# Reading a Binding Site on ParE: Mutations in a Small Helical Binder

The most distinctive feature of this site is a tyrosine on one of the target's helices, a broad aromatic ring with a polar hydroxyl at its tip. A binder can pack greasy side chains against it, hydrogen-bond to it, or do both. The target is the plasmid stabilization protein ParE from Pseudomonadota, the toxin half of a toxin-antitoxin pair. The binder is a 76-residue minibinder. Computation alone supplies both the structures and the verdicts on whether a mutation raises, lowers or preserves binding; nothing here is measured.

Target sequence: MPSPATFLLTRNAALDLRRIHTRSRREWGDDVADQYLTDLYAVMGVAAANPEKGRLRQYRSAPFLMIPARQHFVIYDLVPHGIAVLTVQHQVRDIESLIADLTPAFHAEVERLKRKPDCPRSRPQKCA

Starting binder sequence: LERAIRRMLRKLLEALEKMDYEGLRELYEEAERAYERFFEEWREGRISGEELERYLSVLANIMVNAKYYYDEEVEA

Backbone model:
């Protein structure tokens, strides 16, 4: 059995998910919003295990992958042991227009994630 | 068990948003304790092996995300 693949949330993706959850809670209540968040998380796991299921797209000269999740798209890139989730955007609008304001700090974070030699799955250790 | 997972996911997102590294460390420890509880649930027959595997996979991912950013802060 292959080792389980994982996904890392960038800070931007975490903010997107929190915003989505807050809006969902307001519109549908806590239980539905929690399930929606769980559903998005599950799709991220599927993408981590099967990165090729995403559609390849271009964003500011850098490629990224996109996979639908409920009423959103999960936008991600590859890292050594899985994926890094870059952002989560609603399907209603054109993705290019929605992410046109993303900052260089976002790209720098992704590059740091790609350079890590191992995904630190409980891999502590006292500071290496 | 599902409700505990949902709560930990919410805590993860909140802590990452706020850069709350103490909260991330506490969440990691909470996920470790949940790991033990979920094995007990399986041992007692209250969840299937497939459910156990799914729950443990989510817990491991929560721990990875929490530890990754906590370690980065401590290491820096």
């Amino acid at each position: 059995m292959p080792s389980p693949a994982t996904f890392l949330l960038t800070r931007n993706a975490a903010l997107d998910l929190r915003r989505i959850h807050t809006r969902s809670r307001r519109e549908w209540g806590d239980d539905v919003a929690d399930q929606y968040l769980t559903d998005l998380y599950a799709v991220m796991g599927v993408a981590a295990a099967n990165p090729e299921k995403g559609r390849l797209r271009q964003y500011r000269s850098a490629p990224f992958l996109m996979i639908p999740a409920r009423q959103h798209f999960v936008i991600y890139d590859l890292v050594p042991h899985g994926i890094a989730v870059l952002t989560v955007q609603h399907q209603v609008r054109d993705i290019e227009s929605l992410i046109a304001d993303l900052t260089p700090a976002f790209h720098a974070e992704v590059e740091r994630l790609k350079r890590k030699p191992d995904c630190p799955r409980s891999r502590p250790q006292k500071c290496a | 068990l599902e409700r505990a997972i949902r709560r930990m996911l919410r805590k993860l997102l909140e802590a990452l948003e706020k850069m709350d590294y103490e909260g991330l460390r506490e969440l990691y420890e909470e996920a470790e304790r949940a790991y033990e509880r979920f094995f007990e649930e399986w041992r007692e027959g209250r969840i299937s092996g497939e459910e156990l595997e799914r729950y443990l996979s989510v817990l491991a991912n929560i721990m990875v995300n929490a530890k990754y950013y906590y370690d980065e802060e401590v290491e820096a």

The tyrosine is target Y41. Around it lie target F7, L8 and L9 on a strand, the acidic D34 on a helix, and the basic R18, R112 and K116. The binder meets this surface with its helices 1 and 3. In helix 1, binder L9 packs on target Y41, R10 forms a salt bridge with D34, L13 and L16 cover greasy ground around A14, and E17 pairs with R18. In helix 3, the side chains of binder N61, N65 and Y69 hydrogen-bond to the backbone of the target strand, while E72 forms a salt bridge with R112.

Each trial below is compared with the baseline, the best design so far. The starting binder is the first baseline.

## Trial 1: L12→K

Predict the consequence of L12→K, in helix 1 of the binder, for target engagement.

Probably much weaker engagement, so the baseline stays as it is. Binder L12 makes only light contact with target L9 and Y41. With lysine there, the model no longer gives a trustworthy placement of the binder, so no new contacts can be read. A likely reason is that a positive charge is poorly suited to a spot beside a leucine and a tyrosine ring.

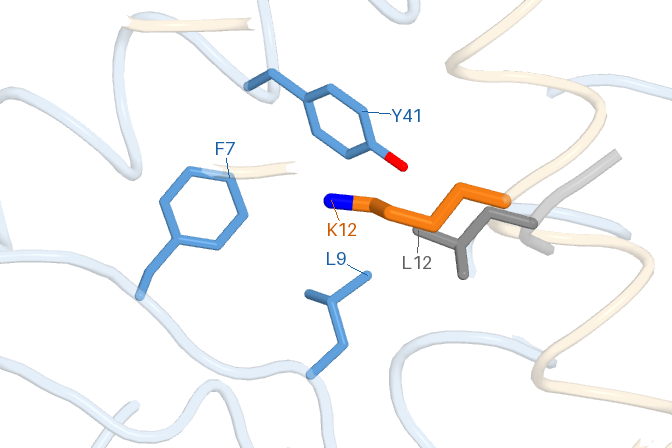
Close-up of L12→K with target residues F7, L9 and Y41; the old side chain is gray, the new one orange and the target's residues blue. In every panel, a dashed line is a polar contact in that particular model; the text goes by what most predictions agree on, which may be fewer bonds.

## Trial 2: A66→V

Estimate whether A66→V, in helix 3 of the binder, improves, impairs, or maintains binding.

It likely maintains binding, at about the baseline's level, and is not carried forward. Neither alanine nor valine at binder position 66 has a lasting contact with the target. Elsewhere, the backbone of binder L16 picks up a hydrogen bond to target R11, but the prediction hardly moves. The small gain in greasy bulk probably matters little because it falls away from the target.

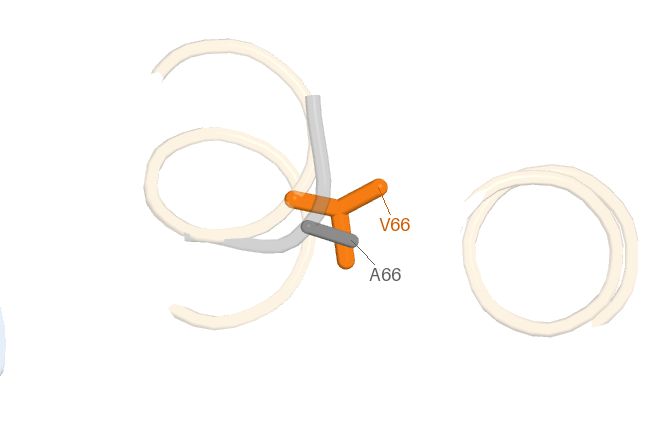
Close-up of A66→V, with no target residue close enough to be drawn.

## Trial 3: L9→V

Does L9→V, in helix 1, reduce the binder's affinity for the target?

No, it is predicted to leave affinity about as it is, and the baseline keeps its leucine. Binder L9 packs on target Y41. The shorter valine still does so, and also touches target L37. Both side chains are nonpolar, which probably explains why this greasy patch accepts either.

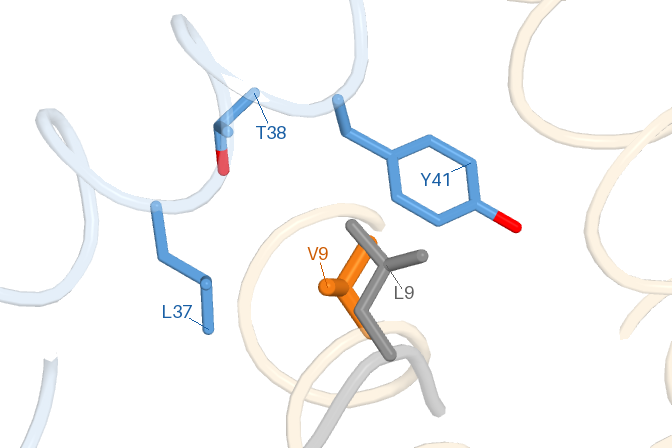
Close-up of L9→V with target residues L37, T38 and Y41.

## Trial 4: R6→A

Would the R6→A variant, altered near the start of helix 1, be a stronger or a weaker candidate for binding the target?

Far stronger, by prediction, and it becomes the new baseline. Binder R6 packs on target D34 and Q35 and hydrogen-bonds to Q35. Alanine keeps only a contact with D34. On paper this is a loss, so the contacts do not explain the large gain. They do show that the arginine's hydrogen bond is dispensable in the model, and that D34 still has a positively charged partner in binder R10.

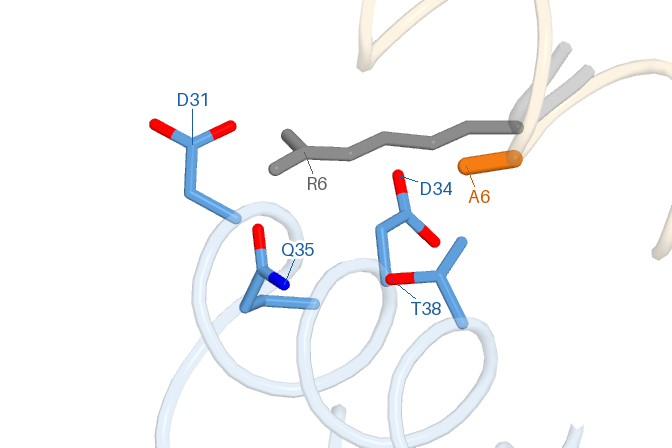
Close-up of R6→A with target residues D31, D34, Q35 and T38.

## Trial 5: E75→L

Does E75→L, close to the binder's C-terminal end, sacrifice binding strength?

No, strength is predicted to be about the same, and the baseline is unchanged. Neither the glutamate nor the leucine holds a steady contact with the target. The one recorded difference is distant: binder L9 no longer packs on target T38. Swapping a charge for a greasy side chain probably counts for little where the target is out of reach.

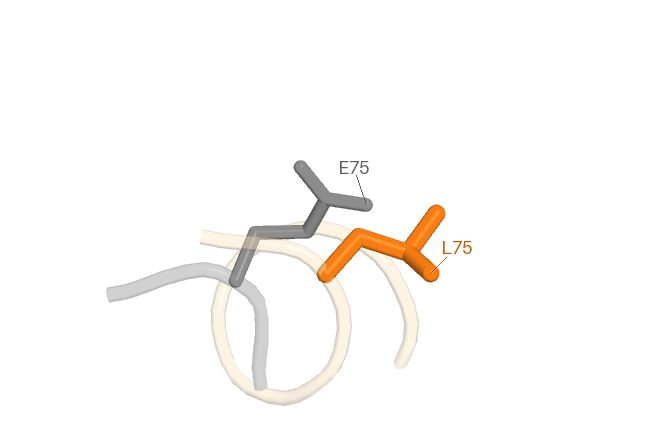
Close-up of E75→L, with no target residue close enough to be drawn.

## Trial 6: V58→I, N61→G and Y68→E

Predict the consequence of V58→I, N61→G and Y68→E, all in helix 3, for target engagement.

Probably weaker engagement; the baseline stands. Isoleucine at binder position 58 keeps the packing on target Y41 and adds A42. Glutamate at 68 still packs on L8, and gains L113 along with salt bridges to R112 and K116. Position 61 goes the other way. Binder N61 hydrogen-bonds to target T6, Y41 and the backbone of F7, whereas glycine only grazes F7 and Y41. Glycine has no side chain to make those bonds, a plausible source of the loss, though three mutations arriving together cannot settle it.

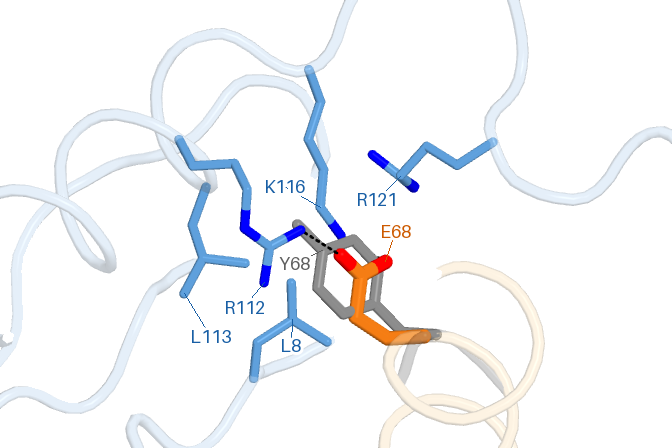
Close-up of Y68→E with target residues L8, R112, L113, K116 and R121.

## Trial 7: L9→I, V64→A and K67→E

Estimate whether L9→I in helix 1, combined with V64→A and K67→E in helix 3, improves, impairs, or maintains binding.

The trio likely impairs binding, and the baseline is kept. Binder L9 packs on target L37, T38 and Y41; isoleucine holds L37 and Y41 but drops T38. Position 64 lies at the fringe of target T6 and L8 with either side chain, and position 67 has no steady contact before or after. These small differences do not single out a culprit.

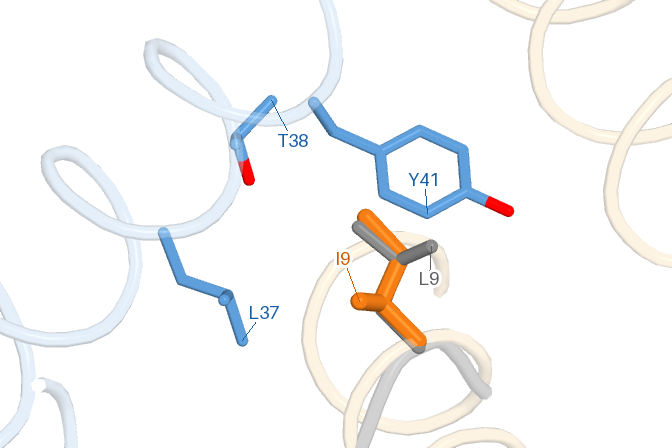
Close-up of L9→I with target residues L37, T38 and Y41.

## Trial 8: I5→A, L12→K and Y68→W

Does the combination of I5→A, L12→K and Y68→W reduce the binder's affinity for the target?

Yes, it is predicted to reduce it greatly, and the baseline remains. In that baseline, binder I5 lightly touches target T38, L12 skims L9 and Y41, and Y68 packs on L8. The altered binder has no reliable modelled placement, so its new contacts are unknown. L12→K alone brings the same kind of collapse in Trial 1, and its misplaced charge may be enough here too. What I5→A and Y68→W contribute stays hidden.

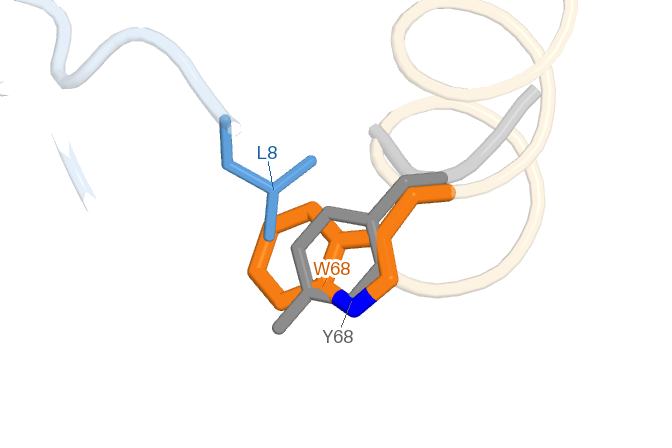
Close-up of Y68→W with target residue L8.

## Trial 9: L9→I, V64→A and Y68→E

Would a variant carrying L9→I, V64→A and Y68→E be a stronger or a weaker candidate for binding the target?

Weaker, it seems from the prediction, so the baseline does not change. Isoleucine at binder position 9 again keeps target L37 and Y41 without T38, and alanine at 64 still only brushes T6 and L8. Glutamate at 68 holds L8, adds L113 and forms a salt bridge with K116. Opposite charges suit each other there, yet the set as a whole loses, and the contacts do not say why.

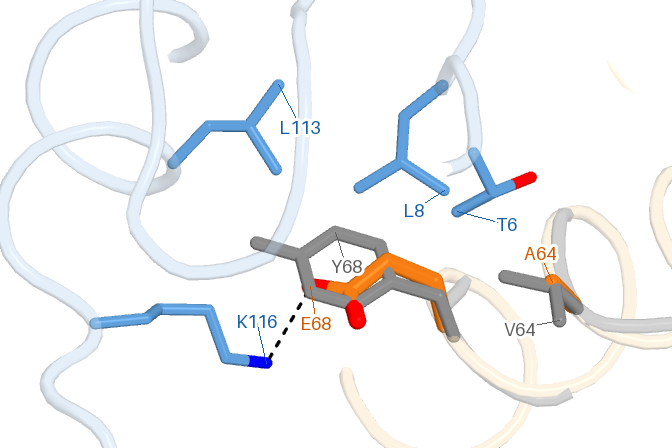
Close-up of Y68→E and V64→A with target residues T6, L8, L113 and K116.

## Trial 10: N61→G

Does N61→G, alone in the middle of helix 3, sacrifice binding strength?

Yes, a great deal of strength is predicted to be lost, and the baseline keeps N61. The asparagine hydrogen-bonds to target T6, Y41 and the backbone of F7, and packs on F7 and Y41. Glycine merely grazes F7. New contacts appear elsewhere: binder L12 on target Y41, V64 on T6, and a salt bridge between binder R54 and target D39. They do not make up the difference. With no other mutation present, the loss belongs to position 61, probably because glycine lacks the polar side chain.

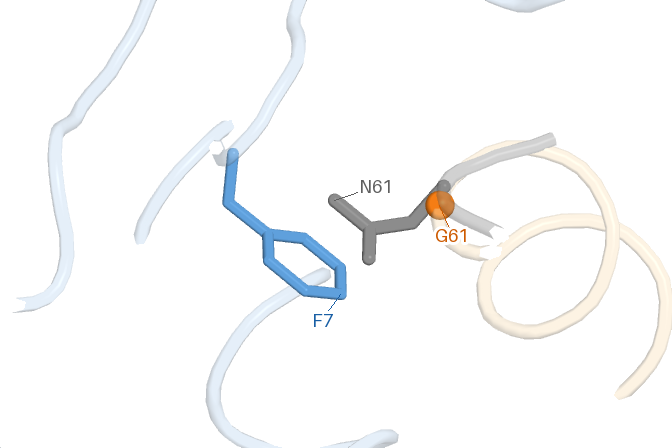
Close-up of N61→G with target residue F7.

## Trial 11: R3→K, L9→Y and L13→P

Predict the consequence of R3→K, L9→Y and L13→P, all in helix 1, for target engagement.

Probably weaker engagement, leaving the baseline in place. Position 3 has no steady contact either way. Tyrosine at binder position 9 stays on target Y41, with a hydrogen bond from its backbone, but loses L37 and T38. Proline at 13 keeps A14 and L17 while losing R18 and L37. In helix 3, binder N61 loses its hydrogen bonds to T6 and Y41, and V58 leaves Y41. Proline tends to disrupt helices, which may contribute, but the three mutations are not separated.

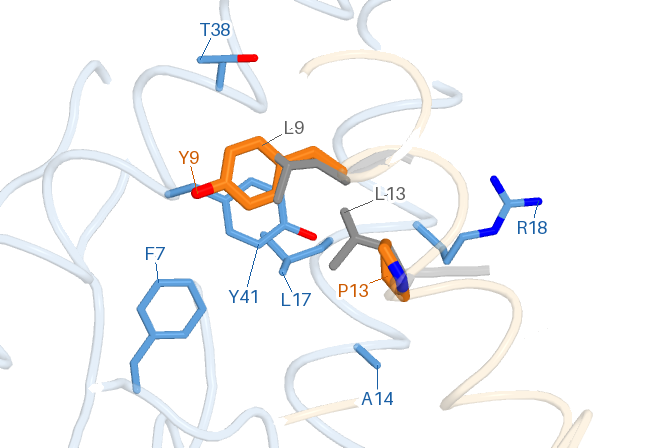
Close-up of L13→P and L9→Y with target residues F7, A14, L17, R18, T38 and Y41.

## Trial 12: L1→M, L9→I and D71→A

Estimate whether L1→M at the binder's first residue, L9→I in helix 1 and D71→A in helix 3 together improve, impair, or maintain binding.

Together they likely improve it, and all three enter the new baseline. Only position 9 meets the target: isoleucine packs on target L37 and Y41, where leucine also reaches T38. Positions 1 and 71 have no steady contact before or after. The contacts therefore do not account for the gain, and it cannot be assigned to any one of the three.

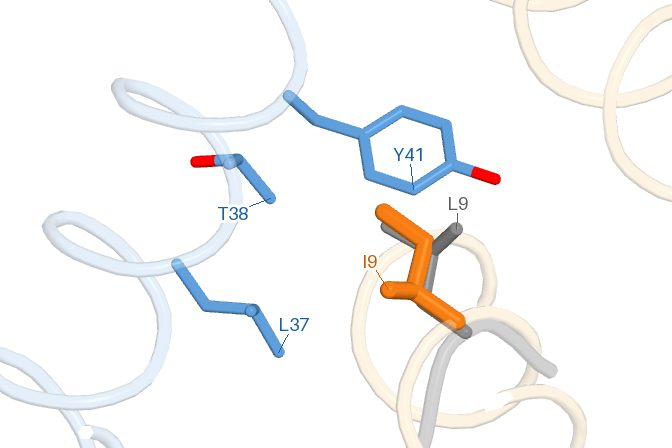
Close-up of L9→I with target residues L37, T38 and Y41.

## Trial 13: Y68→E

Does Y68→E, now on its own in helix 3, reduce the binder's affinity for the target?

No, affinity is predicted to stay about the same, and the baseline retains tyrosine. Binder Y68 packs on target L8 and K116. Glutamate keeps both, adds L113 and forms a salt bridge with K116, while binder E17 stops packing on target R18. The new pairing of opposite charges may roughly offset what is lost with the aromatic ring.

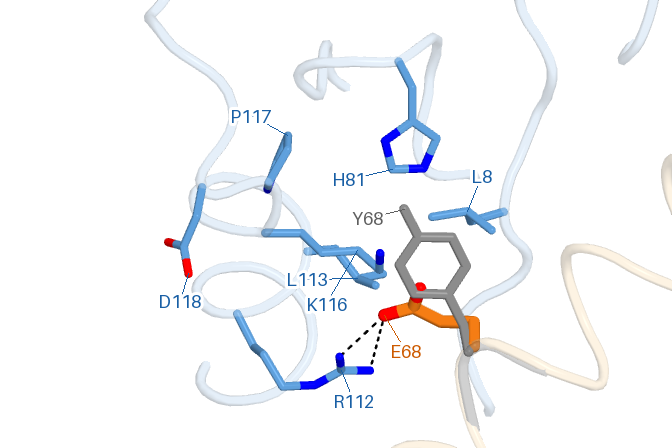
Close-up of Y68→E with target residues including L8, R112, L113 and K116.

## Trial 14: A4→V, K11→M and A60→R

Would a variant with A4→V and K11→M in helix 1, plus A60→R in helix 3, be a stronger or a weaker candidate for binding the target?

Stronger, it seems from the prediction, and the three mutations join the baseline. Positions 4 and 11 have no steady target contact with either side chain. At position 60, alanine touches nothing, while the longer arginine just reaches target P4. So slight a contact does not explain the improvement, and the three contributions remain unseparated.

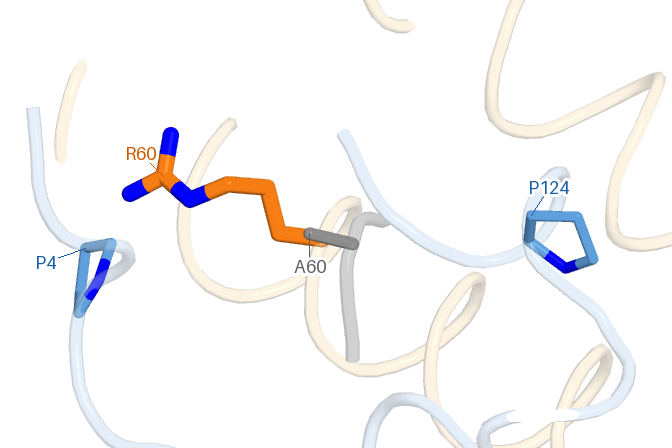
Close-up of A60→R with target residues P4 and P124.

## Trial 15: I62→V

Does I62→V, in helix 3, sacrifice binding strength?

No, strength is predicted to be about the same, and the baseline keeps isoleucine. Both side chains graze target Y41 and do little more. Valine is slightly smaller but equally nonpolar, which probably makes the exchange a quiet one.

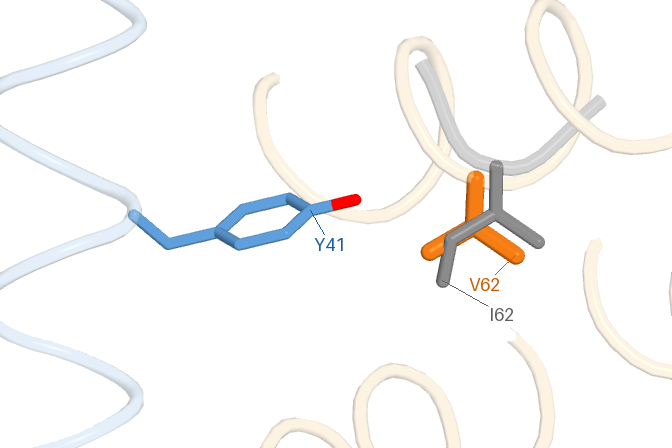
Close-up of I62→V with target residue Y41.

## Trial 16: Y55→F, N61→G and E72→L

Predict the consequence of Y55→F, N61→G and E72→L, all in helix 3, for target engagement.

Probably weaker engagement, and the baseline holds. Position 55 has no steady contact in either form. Glycine at 61 gives up the hydrogen bonds to target T6, Y41 and the backbone of F7, leaving a faint touch on Y41. Leucine at 72 loses the salt bridge that glutamate makes with target K116, as an uncharged side chain must. The binder also shifts its placement, and the backbone of I62 gains a hydrogen bond to Y41. The shares of the loss cannot be divided, though N61→G is already costly alone.

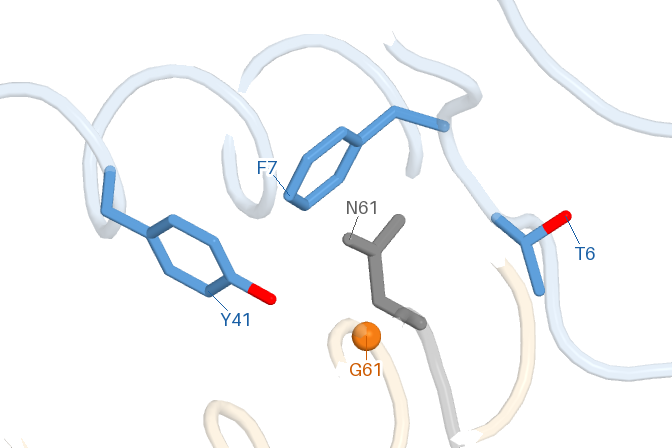
Close-up of N61→G with target residues T6, F7 and Y41.

## Trial 17: L16→I, S57→A and N61→G

Estimate whether L16→I in helix 1, with S57→A and N61→G in helix 3, improves, impairs, or maintains binding.

The set likely impairs binding, and the baseline is retained. Isoleucine at binder position 16 trades target L9 for R11 while staying on A14, and position 57 has no steady contact. Glycine at 61 again loses the asparagine's hydrogen bonds. New ones form from the backbones of V58 and I62 to target Y41, and from the side chain of Y69 to the backbone of R11, but the prediction still falls. The missing polar side chain at 61 is a reasonable suspect, not a proven one.

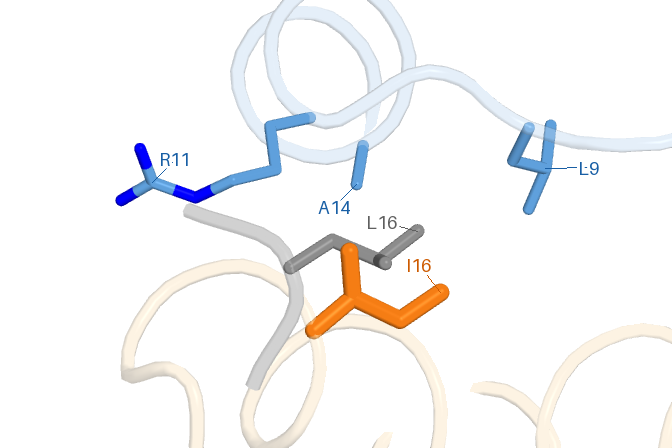
Close-up of L16→I with target residues L9, R11 and A14.

## The best design

The best design is the baseline left by Trial 14. It carries R6→A, L1→M, L9→I, D71→A, A4→V, K11→M and A60→R, and is predicted to bind far better than the starting binder.

Final binder sequence: MERVIARMIRMLLEALEKMDYEGLRELYEEAERAYERFFEEWREGRISGEELERYLSVLRNIMVNAKYYYAEEVEA

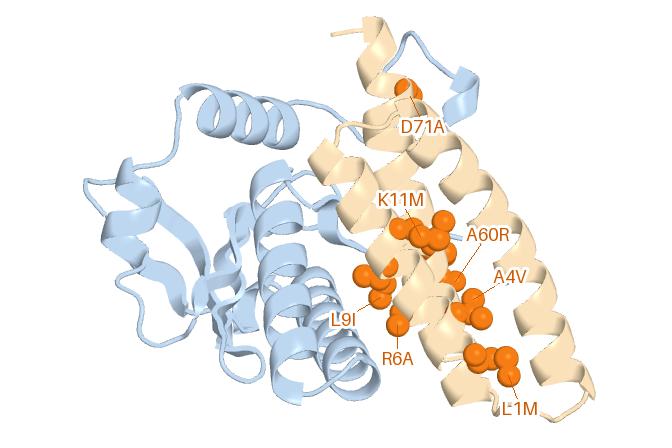
The whole final complex, with the target pale blue, the binder pale orange, and the side chains that differ from the start shown as orange spheres.

## What this target wants from a binder

The predictions favor, above all, a polar side chain at binder position 61 that can hydrogen-bond to target T6, Y41 and the backbone of F7. Asparagine does this. Glycine is strongly unfavorable alone, and every set containing it also falls.

Next to it, position 12 should stay nonpolar. Its contacts look minor, yet lysine there is predicted to be very damaging alone, and the one set that includes it fares just as badly. A light contact is not always a safe place for a charge.

Position 9 calls for a greasy side chain against target L37 and Y41. Leucine and valine appear nearly equivalent. Isoleucine belongs to one improved set and two weakened ones, so its own effect is open. Both weakened sets also carry V64→A, which makes valine at 64 the cautious choice. Tyrosine at 9 and proline at 13 appear only together, in a weaker variant, and neither has support.

Charge should be placed with care. Binder R10 facing target D34, and E17 facing R18, are sensible pairings in the final model, although neither is tested by mutation. Glutamate at 72 suits the basic K116; leucine there is seen only alongside N61→G. Position 68 accepts tyrosine or glutamate about equally when changed alone. At position 6, alanine is strongly preferred to arginine, a reminder that an extra hydrogen bond need not help.

Finally, positions 62, 66 and 75 tolerate the single changes tried. Two sets of mutations made mostly away from the target bring predicted gains that the contacts cannot explain, so they are better kept as sets than turned into rules about single residues.